# Mutations in a nanobody against a bacterial PIN domain-containing protein

Target sequence: MDKVFLDANVLFSVAYGSKGLRKFWKLQEKGKLILFTSNYAVNEAKRNLATNEQVIFLEKILQKVCVYQASLPDLPLPELLPPKDMPILKAAIACEATHLVTGDIKHFGLLFGKTILGVKIVTPKQYLEEK

Starting nanobody sequence: QGQLVESGGGLVQPGGSLRLSCADAGDDYEILGMAWYRQAPGKERELVARISSTGRTYYADFVKGRFTISRDNAKSTLYLQMNSLKPEDTAMYYCARTSLNRRIRRVEEYWGQGTRVTVSA

Backbone model:
């Protein structure tokens, strides 16, 4: 069972109007995966939305997502990995997610496509094309 | 009622050993992982060790080789075996559990009250 952690940019894109990314919720309805995110990612997505209707829609879709509510102290990441202060990756690890799904290839740089402490970092397109 | 209760702390000389225990009474959740944290006076709480639901372990750099985290699933008890203790290991040690509550779709941390470890001559 895939445990799929959604980054803020994925949440934002769905709330902004992306219909293709709604497929993650369809896959969950079919029992193919469980959706996760964090309050950090939710707040980041909300800050970037333009309308109250988009925020209300985000809140509706989040009713079906498991939300990480607590802050963990920093997990030390291996020194080989560039981003040391990535709240999103740390939350995905704490949830024991199998995948971190993000459109932010730039921030993840050399980590993209790798598995870090059990979490594989992929784009939405890469994940969905394999399903 | 899903309380975590630590025990096994105490006063020990440098080079000594202690075994911390954490009893976990909760049963209405899915355990994602458990951990030991510590907090020394005037410092922030820091991770000591983590064990996943599948038994994968992770240790902070300062601990490597001296401490061992383990969990006895039959007793619902988390352990931290601490060997070769140093004065800088003096801290309050906390047990933590990361759990999924499927009813409300929340991943939450639960913390014990802590057990004190003092390492001094």
């Amino acid at each position: 069972m895939d445990k799929v952690f959604l980054d803020a940019n994925v949440l934002f894109s769905v709330a902004y109007g992306s219909k293709g990314l709604r497929k993650f919720w369809k896959l969950q309805e079919k029992g193919k995966l469980i959706l996760f995110t964090s309050n950090y990612a939710v707040n980041e997505a909300k800050r970037n939305l333009a309308t109250n209707e988009q925020v209300i829609f985000l809140e509706k879709i989040l009713q079906k997502v498991c939300v990480y509510q607590a802050s963990l102290p920093d997990l030390p990441l291996p020194e080989l990995l560039p981003p040391k202060d990535m709240p999103i990756l740390k939350a995905a690890i704490a949830c024991e997610a199998t995948h971190l799904v993000t459109g932010d290839i730039k921030h993840f740089g050399l980590l993209f496509g790798k598995t870090i402490l059990g979490v594989k970092i992929v784009t939405p397109k890469q994940y969905l094309e394999e399903k | 009622q899903g309380q975590l209760v630590e025990s096994g702390g105490g006063l020990v000389q440098p080079g000594g050993s202690l075994r911390l225990s954490c009893a976990d009474a909760g049963d209405d959740y899915e355990i994602l992982g458990m951990a030991w944290y510590r907090q020394a006076p005037g410092k922030e709480r820091e991770l000591v060790a983590r064990i996943s639901s599948t038994g994968r372990t992770y240790y902070a750099d300062f601990v490597k080789g001296r401490f061992t985290i383990s969990r006895d699933n039959a007793k619902s008890t988390l352990y931290l075996q601490m060997n070769s203790l140093k004065p800088e290991d003096t801290a309050m040690y906390y047990c933590a559990r990361t759990s999924l509550n499927r009813r409300i779709r929340r991943v939450e941390e639960y913390w014990g009250q802590g057990t004190r470890v003092t390492v001094s001559a």

The target was a bacterial PIN domain-containing protein, and the binder was a 121-residue nanobody, numbered sequentially rather than by an antibody scheme. In the starting complex, CDR3 paired its backbone with target V67 and Q69, while binder L100 and V107 covered a hydrophobic patch formed by target F36, C66, Y68 and C95. CDR1 and CDR2 met target A94, C95 and E96 at the end of a helix, and binder E30 formed a salt bridge with target K3. The framework and binder Y58 lay against the target loop carrying P73, L75 and P76.

The structures and binding effects described here are plausible, but all were computed and none was measured. Each trial mutated the best design so far, called the baseline, and was compared with it.

## Trial 1: G33R

G33R in CDR1 left predicted affinity about the same and was not kept. Glycine had only grazed target E96, whereas arginine packed against target A94 and E96. Binder R56 gained a salt bridge to target E96, but binder R50 lost its hydrogen bond to the target A94 backbone, so gains and losses may have cancelled.

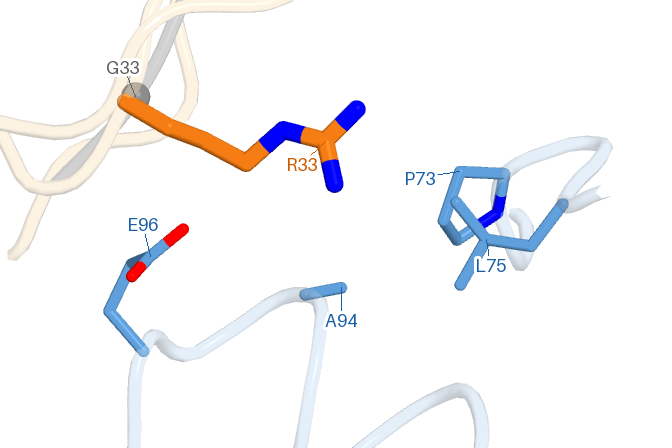
G33R, with the old side chain in gray, the new one in orange, and target P73, L75, A94 and E96 in blue. These views use one predicted model apiece and draw its polar contacts as dashes; the text counts only contacts that most of the models share.

## Trial 2: S52I

Predicted affinity fell with S52I in CDR2, and serine was retained. The small polar side chain had scarcely reached target E96, while isoleucine pressed against it. A branched hydrocarbon may have shielded the carboxylate from water without offering a hydrogen bond in return.

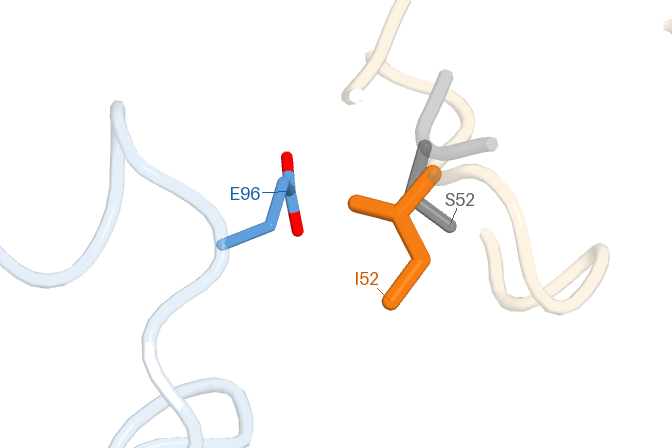
S52I beside target E96.

## Trial 3: L32M, S53N and R105D

Together, L32M, S53N and R105D caused a large fall in predicted affinity and were discarded. In the baseline, L32 touched target C95, S53 hydrogen-bonded to target E96, and R105 lay along target K64, V65 and C66. The variant could not be placed reliably on the target, so its contacts were unknown and no single mutation could be blamed.

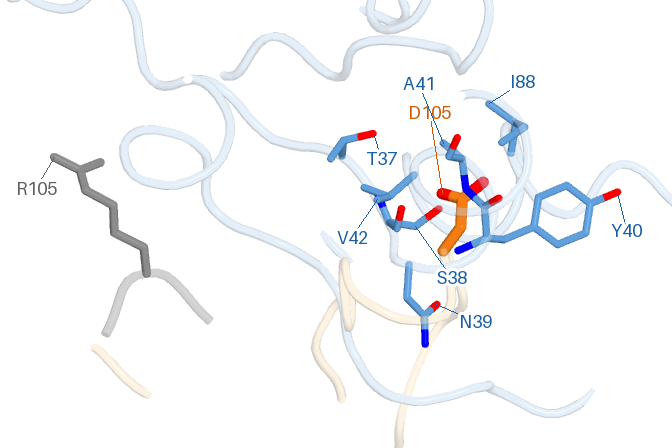
R105D, with the variant laid onto the earlier design's pose and target T37 to V42 and I88 drawn.

## Trial 4: L100F

With L100F in CDR3, predicted affinity fell steeply, and the baseline stood. Leucine had rested on target F36 and C66. The larger, rigid ring may not have fitted there, although no dependable model of the complex was obtained to confirm this.

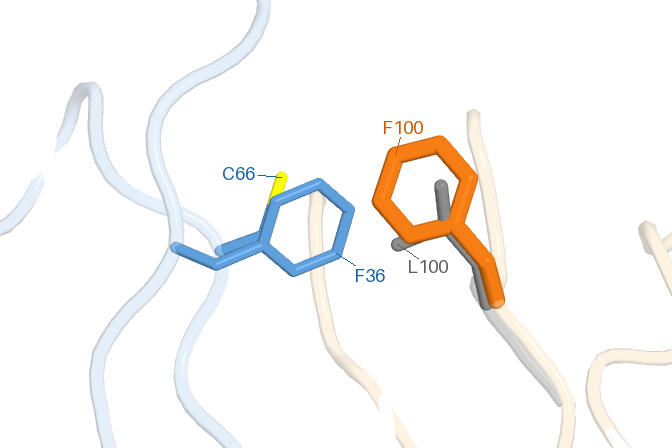
L100F with target F36 and C66.

## Trial 5: R106T

R106T made no appreciable difference to predicted affinity and was not adopted. Threonine contacted target Q69, as arginine had, and binder Y37 picked up a contact with target L75. This CDR3 position appeared to need neither the length nor the charge of arginine.

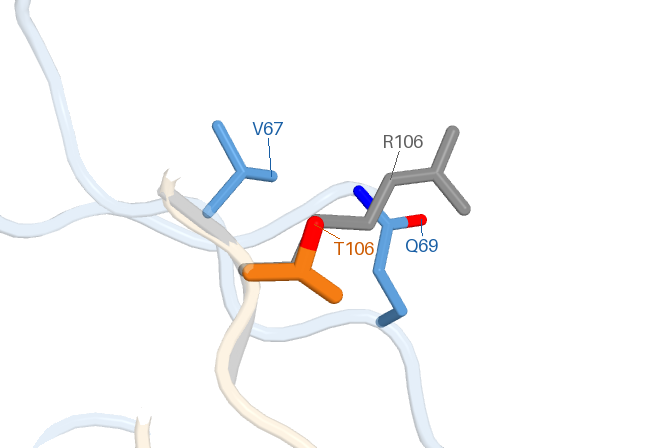
R106T near target V67 and Q69.

## Trial 6: R50Y

Predicted affinity rose with R50Y in CDR2, and the variant became the baseline. Arginine had hydrogen-bonded to the backbone of target A94; tyrosine instead lay against target P73 and L75. Binder R56 also gained contact with target L117. An aromatic ring plausibly suited the nonpolar proline and leucine better than a charged group did.

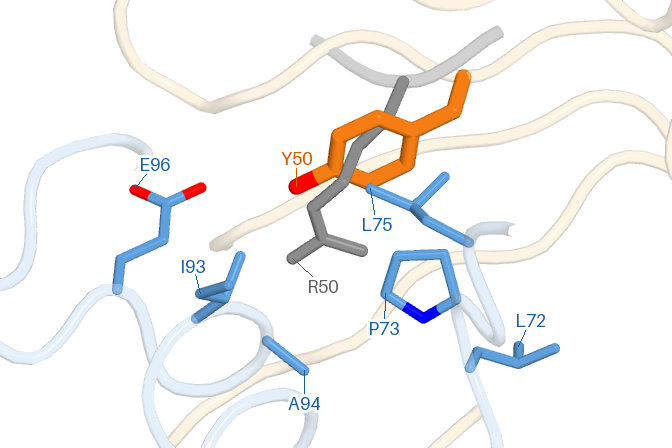
R50Y among target L72, P73, L75, I93, A94 and E96.

## Trial 7: G33R, R105Y and E109I

The combination of G33R, R105Y and E109I raised predicted affinity, and all three were carried forward. Where glycine had offered little, R33 formed a salt bridge with target E96 and a hydrogen bond to the target I93 backbone. Y105 gave up arginine's hydrogen bond to the target K64 backbone, but kept its packing and backbone pairing and reached target Q63. I109 exchanged glutamate's hydrogen bonds to target S71 for contact with target Y68. Elsewhere, binder S53 lost its hydrogen bonds to target E96, and binder Y50 eased away from target L75.

The gain could not be assigned to one mutation, and G33R alone had been neutral in an earlier baseline.

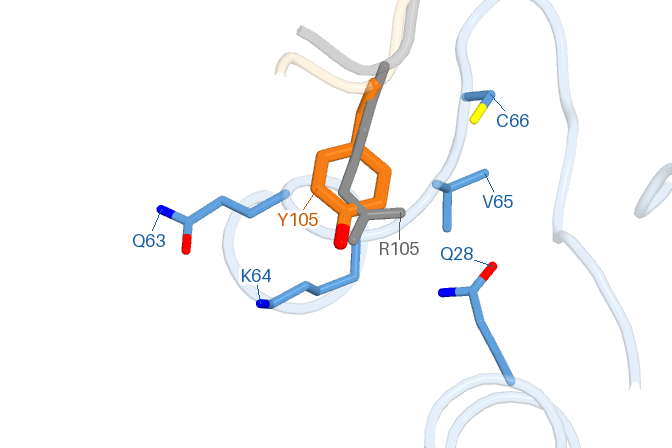
R105Y with target Q28, Q63, K64, V65 and C66.

## Trial 8: Y50I, L100Y and Y105I

Y50I, L100Y and Y105I sent predicted affinity sharply down and were rejected. Y50 had been only lightly engaged, L100 had covered target F36 and C66, and Y105 had lain along target Q63 to C66. No reliable binding arrangement emerged for the variant. The result echoed L100F and was consistent with poor tolerance of a ring at position 100, but the other mutations could also have been responsible.

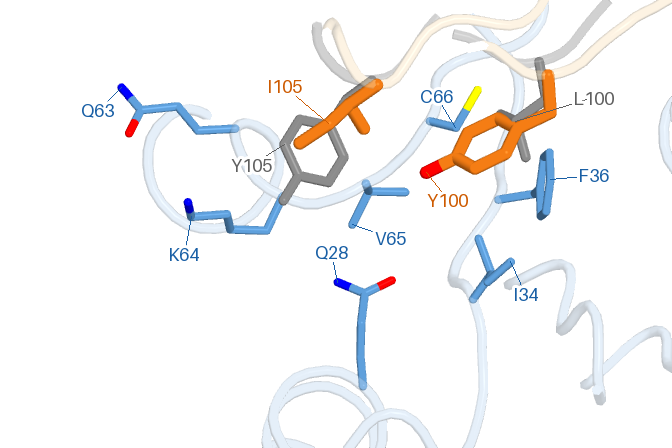
Y105I and L100Y with target Q28, I34, F36 and Q63 to C66.

## Trial 9: R56Q

R56Q in CDR2 lowered predicted affinity, so arginine stayed. Both side chains merely brushed target G118, which did not explain the fall. The cause may have been indirect, since binder R33 lost its salt bridge to target E96 and binder R102 lost contact with target I34.

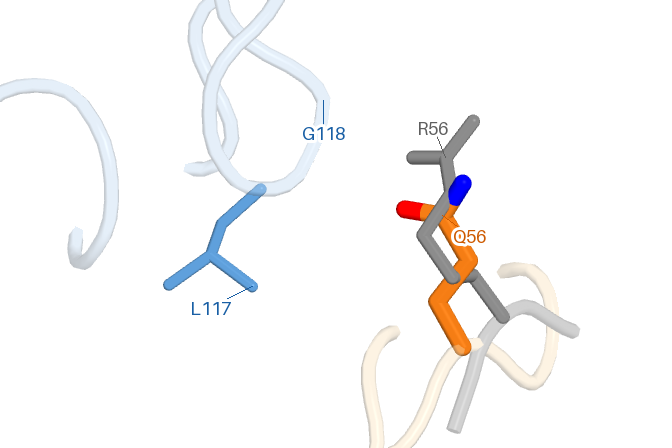
R56Q near target L117 and G118.

## Trial 10: V107I

V107I in CDR3 produced a rise in predicted affinity and entered the baseline. Valine had contacted target F36, Y68 and C95; isoleucine kept both aromatic partners and reached target C66 in place of C95. The extra methylene group may have filled the hydrophobic patch better, outweighing the loss of a backbone hydrogen bond to target V67.

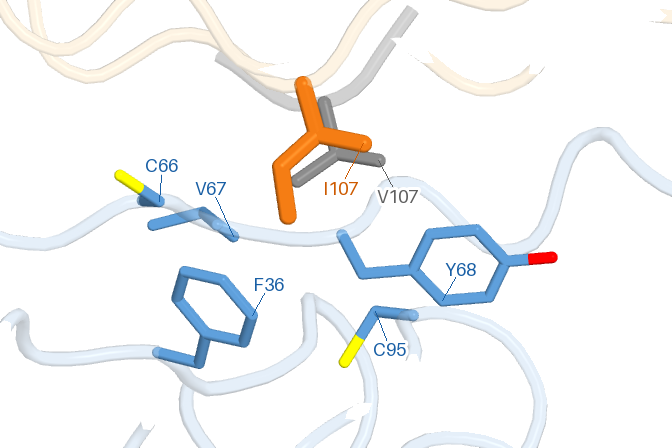
V107I with target F36, C66, V67, Y68 and C95.

## Trial 11: R56Y

Predicted affinity fell when R56Y was introduced, and the mutation was dropped. In the updated baseline, R56 formed a salt bridge with target E96 and leaned on target L117. Tyrosine preserved only the latter contact. Binder R33 also lost its salt bridge to target E96 and its hydrogen bond to target I93, suggesting that the cost extended beyond position 56.

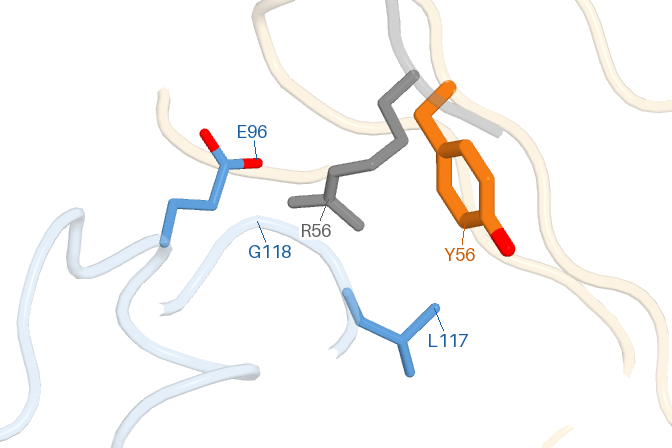
R56Y beside target E96, L117 and G118.

## Trial 12: R33S, Y105R and I107V

R33S, Y105R and I107V brought a large fall in predicted affinity, and none was kept. S33 hardly reached target A94 and E96 and made neither of arginine's polar bonds. R105 hydrogen-bonded to the target Q63 backbone but placed its positive charge near target K64. V107 shifted from target C66 back to C95, undoing the favorable change of trial 10. Each could have contributed, but their shares were not separable.

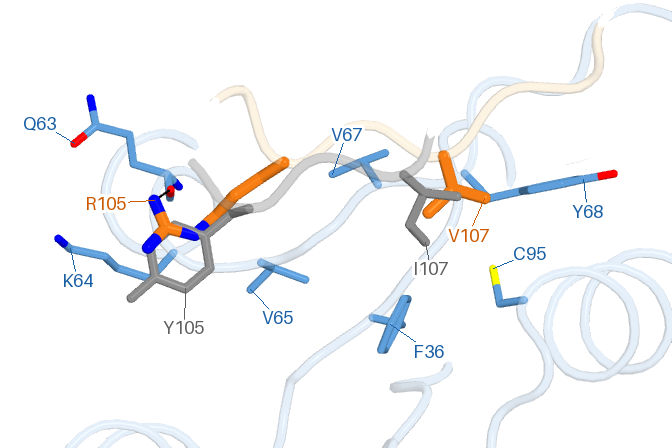
Y105R and I107V with target F36, Q63, K64, V65, V67, Y68 and C95.

## Trial 13: I109Y

Predicted affinity held roughly steady with I109Y in CDR3, and isoleucine remained. I109 touched only target L72 in this baseline, while tyrosine also reached target Y68 and A70. The position evidently had room for a ring, but the wider contact brought no clear benefit.

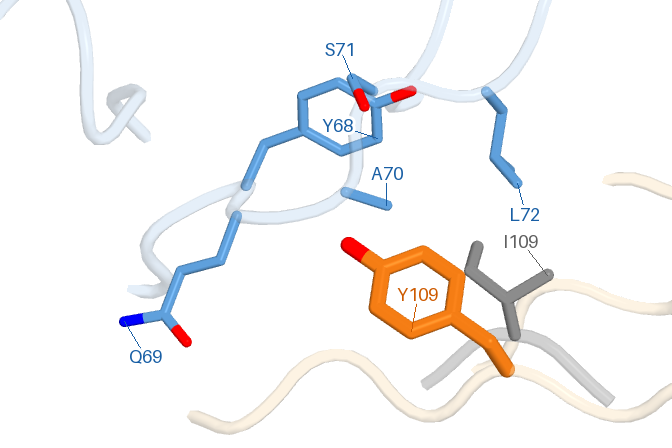
I109Y along target Y68 to L72.

## Trial 14: Y50K, R56Q and I107L

After Y50K, R56Q and I107L, predicted affinity fell far below that of the baseline, which was retained. The mutations removed the ring at position 50, the salt bridge from R56 to target E96, and the beta-branched side chain on target F36, C66 and Y68. The variant's placement was too uncertain to reveal new contacts. R56Q had been unfavorable alone, but its part in this larger fall was unknown.

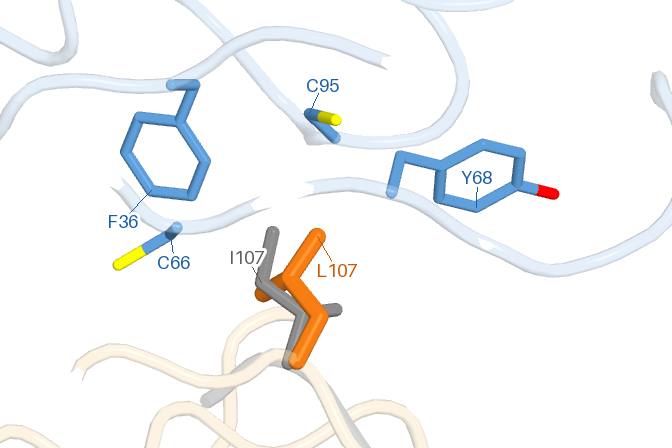
I107L with target F36, C66, Y68 and C95.

## Trial 15: R56N

R56N left predicted affinity essentially level and was not carried forward. Asparagine made no stable target contact, giving up both the salt bridge to target E96 and the packing against target L117. Those contacts therefore seemed dispensable. Unlike glutamine and tyrosine at this position, asparagine did not cost binder R33 its salt bridge, which may explain the different outcomes.

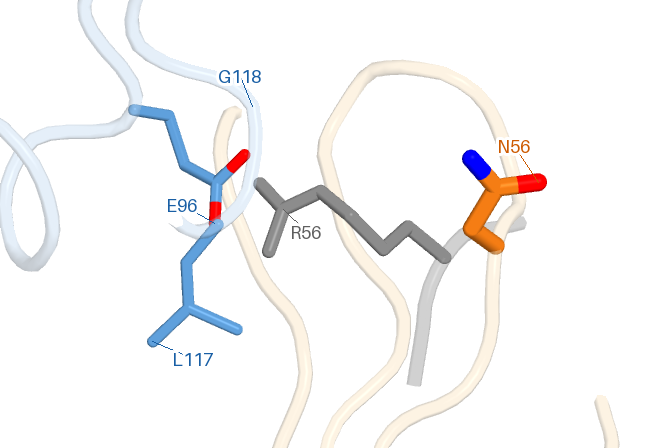
R56N near target E96, L117 and G118.

## Trial 16: L32F

A steep fall in predicted affinity followed L32F in CDR1, and leucine was kept. It had lain against target K3 and E96, whereas phenylalanine contacted target F36, C95 and E96. Although binder S53 regained hydrogen bonds to target E96, binder R33 lost its packing and salt bridge there, and framework R45 lost contact with target P73. The bulkier ring may have gained its contacts at its neighbor's expense.

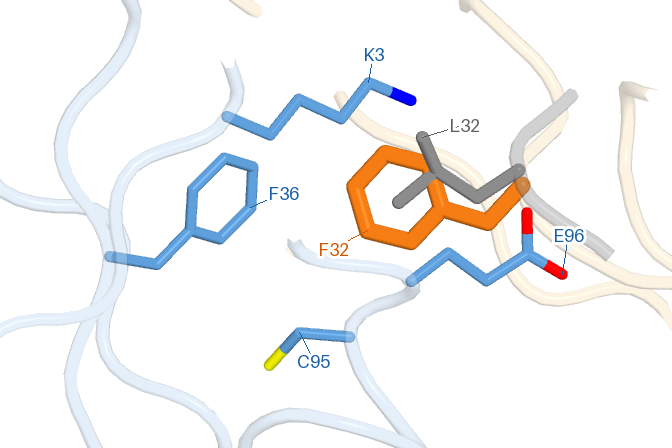
L32F among target K3, F36, C95 and E96.

## Trial 17: R102L

With R102L in CDR3, predicted affinity was little changed, and the baseline stood. Leucine maintained contact with target I34 and removed a positive charge from the vicinity of target K3. Any relief may have been offset elsewhere, as binder R45 and Y58 lost contacts with the target loop from P73 to P76.

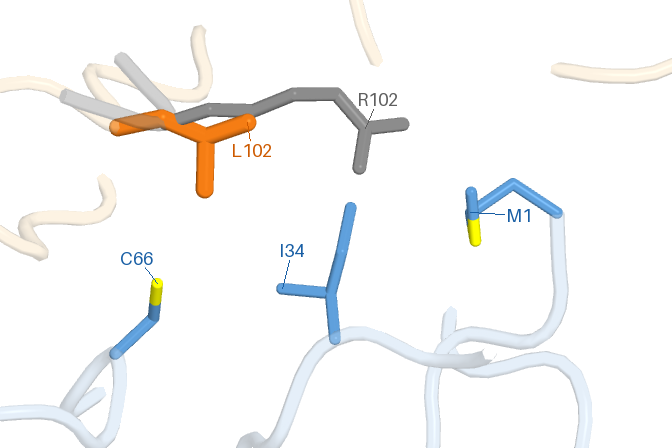
R102L with target M1, I34 and C66.

## Trial 18: Y50N

Y50N made predicted affinity fall sharply and was rejected. Tyrosine had only skimmed target L75, I93, E96 and L117, and asparagine retained just a marginal contact with target L75. Such light contacts did not account for the size of the effect. Binder L32 and R33 both lost packing against target E96, so the ring may have helped support CDR1.

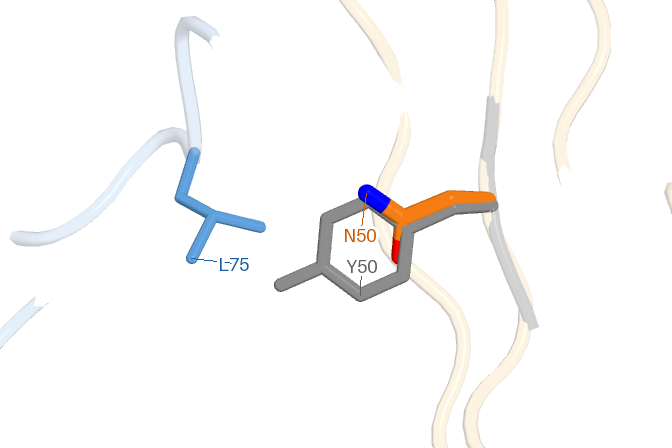
Y50N near target L75, with the old binder laid onto the new pose.

## The resulting design: G33R, R50Y, R105Y, V107I and E109I

The best design was the baseline established in trial 10, which also carried the mutations from trials 6 and 7. Its predicted affinity was far above that of the starting nanobody, and its interface was modelled with confidence.

Final nanobody sequence: QGQLVESGGGLVQPGGSLRLSCADAGDDYEILRMAWYRQAPGKERELVAYISSTGRTYYADFVKGRFTISRDNAKSTLYLQMNSLKPEDTAMYYCARTSLNRRIYRIEIYWGQGTRVTVSA

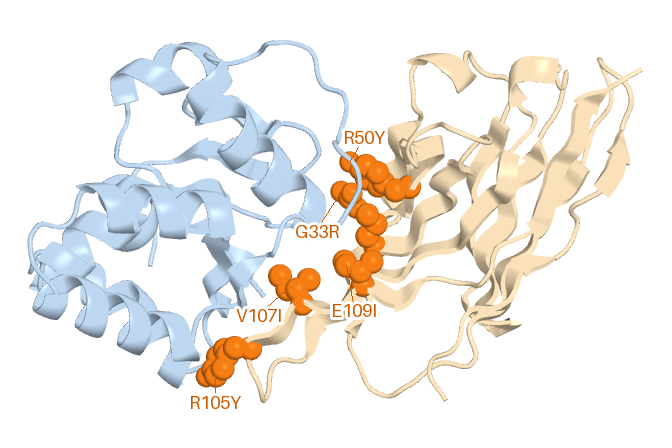
The whole final complex, with the target in pale blue, the binder in pale orange, and the side chains that differ from the start as orange spheres.

## What the predictions favored

On the hydrophobic patch around target F36, the predictions favored aliphatic CDR3 side chains: leucine at binder position 100 and isoleucine over valine at 107. Tyrosine at 105, beside target K64, and isoleucine at 109, on target L72, were favored as part of a group with R33. Position 109 also accepted tyrosine.

Around target E96, the favored arrangement had arginine at binder position 33 forming a salt bridge, with leucine at 32, a small polar serine at 52 and tyrosine at 50. That tyrosine mattered more than its light contacts suggested. Binder E30 paired with target K3, while binder Y37, R45, Y58 and W111 covered the target loop from L72 to P76, although none of these positions was tested by mutation.

The predictions argued against phenylalanine at binder positions 32 and 100, isoleucine at 52, asparagine at 50, and changes that disturbed the R33 salt bridge, including glutamine or tyrosine at 56. Asparagine at 56, leucine at 102 and threonine at 106 were tolerated without gain. Overall, predicted affinity appeared to depend more on fit and on preserving neighboring interactions than on added bulk.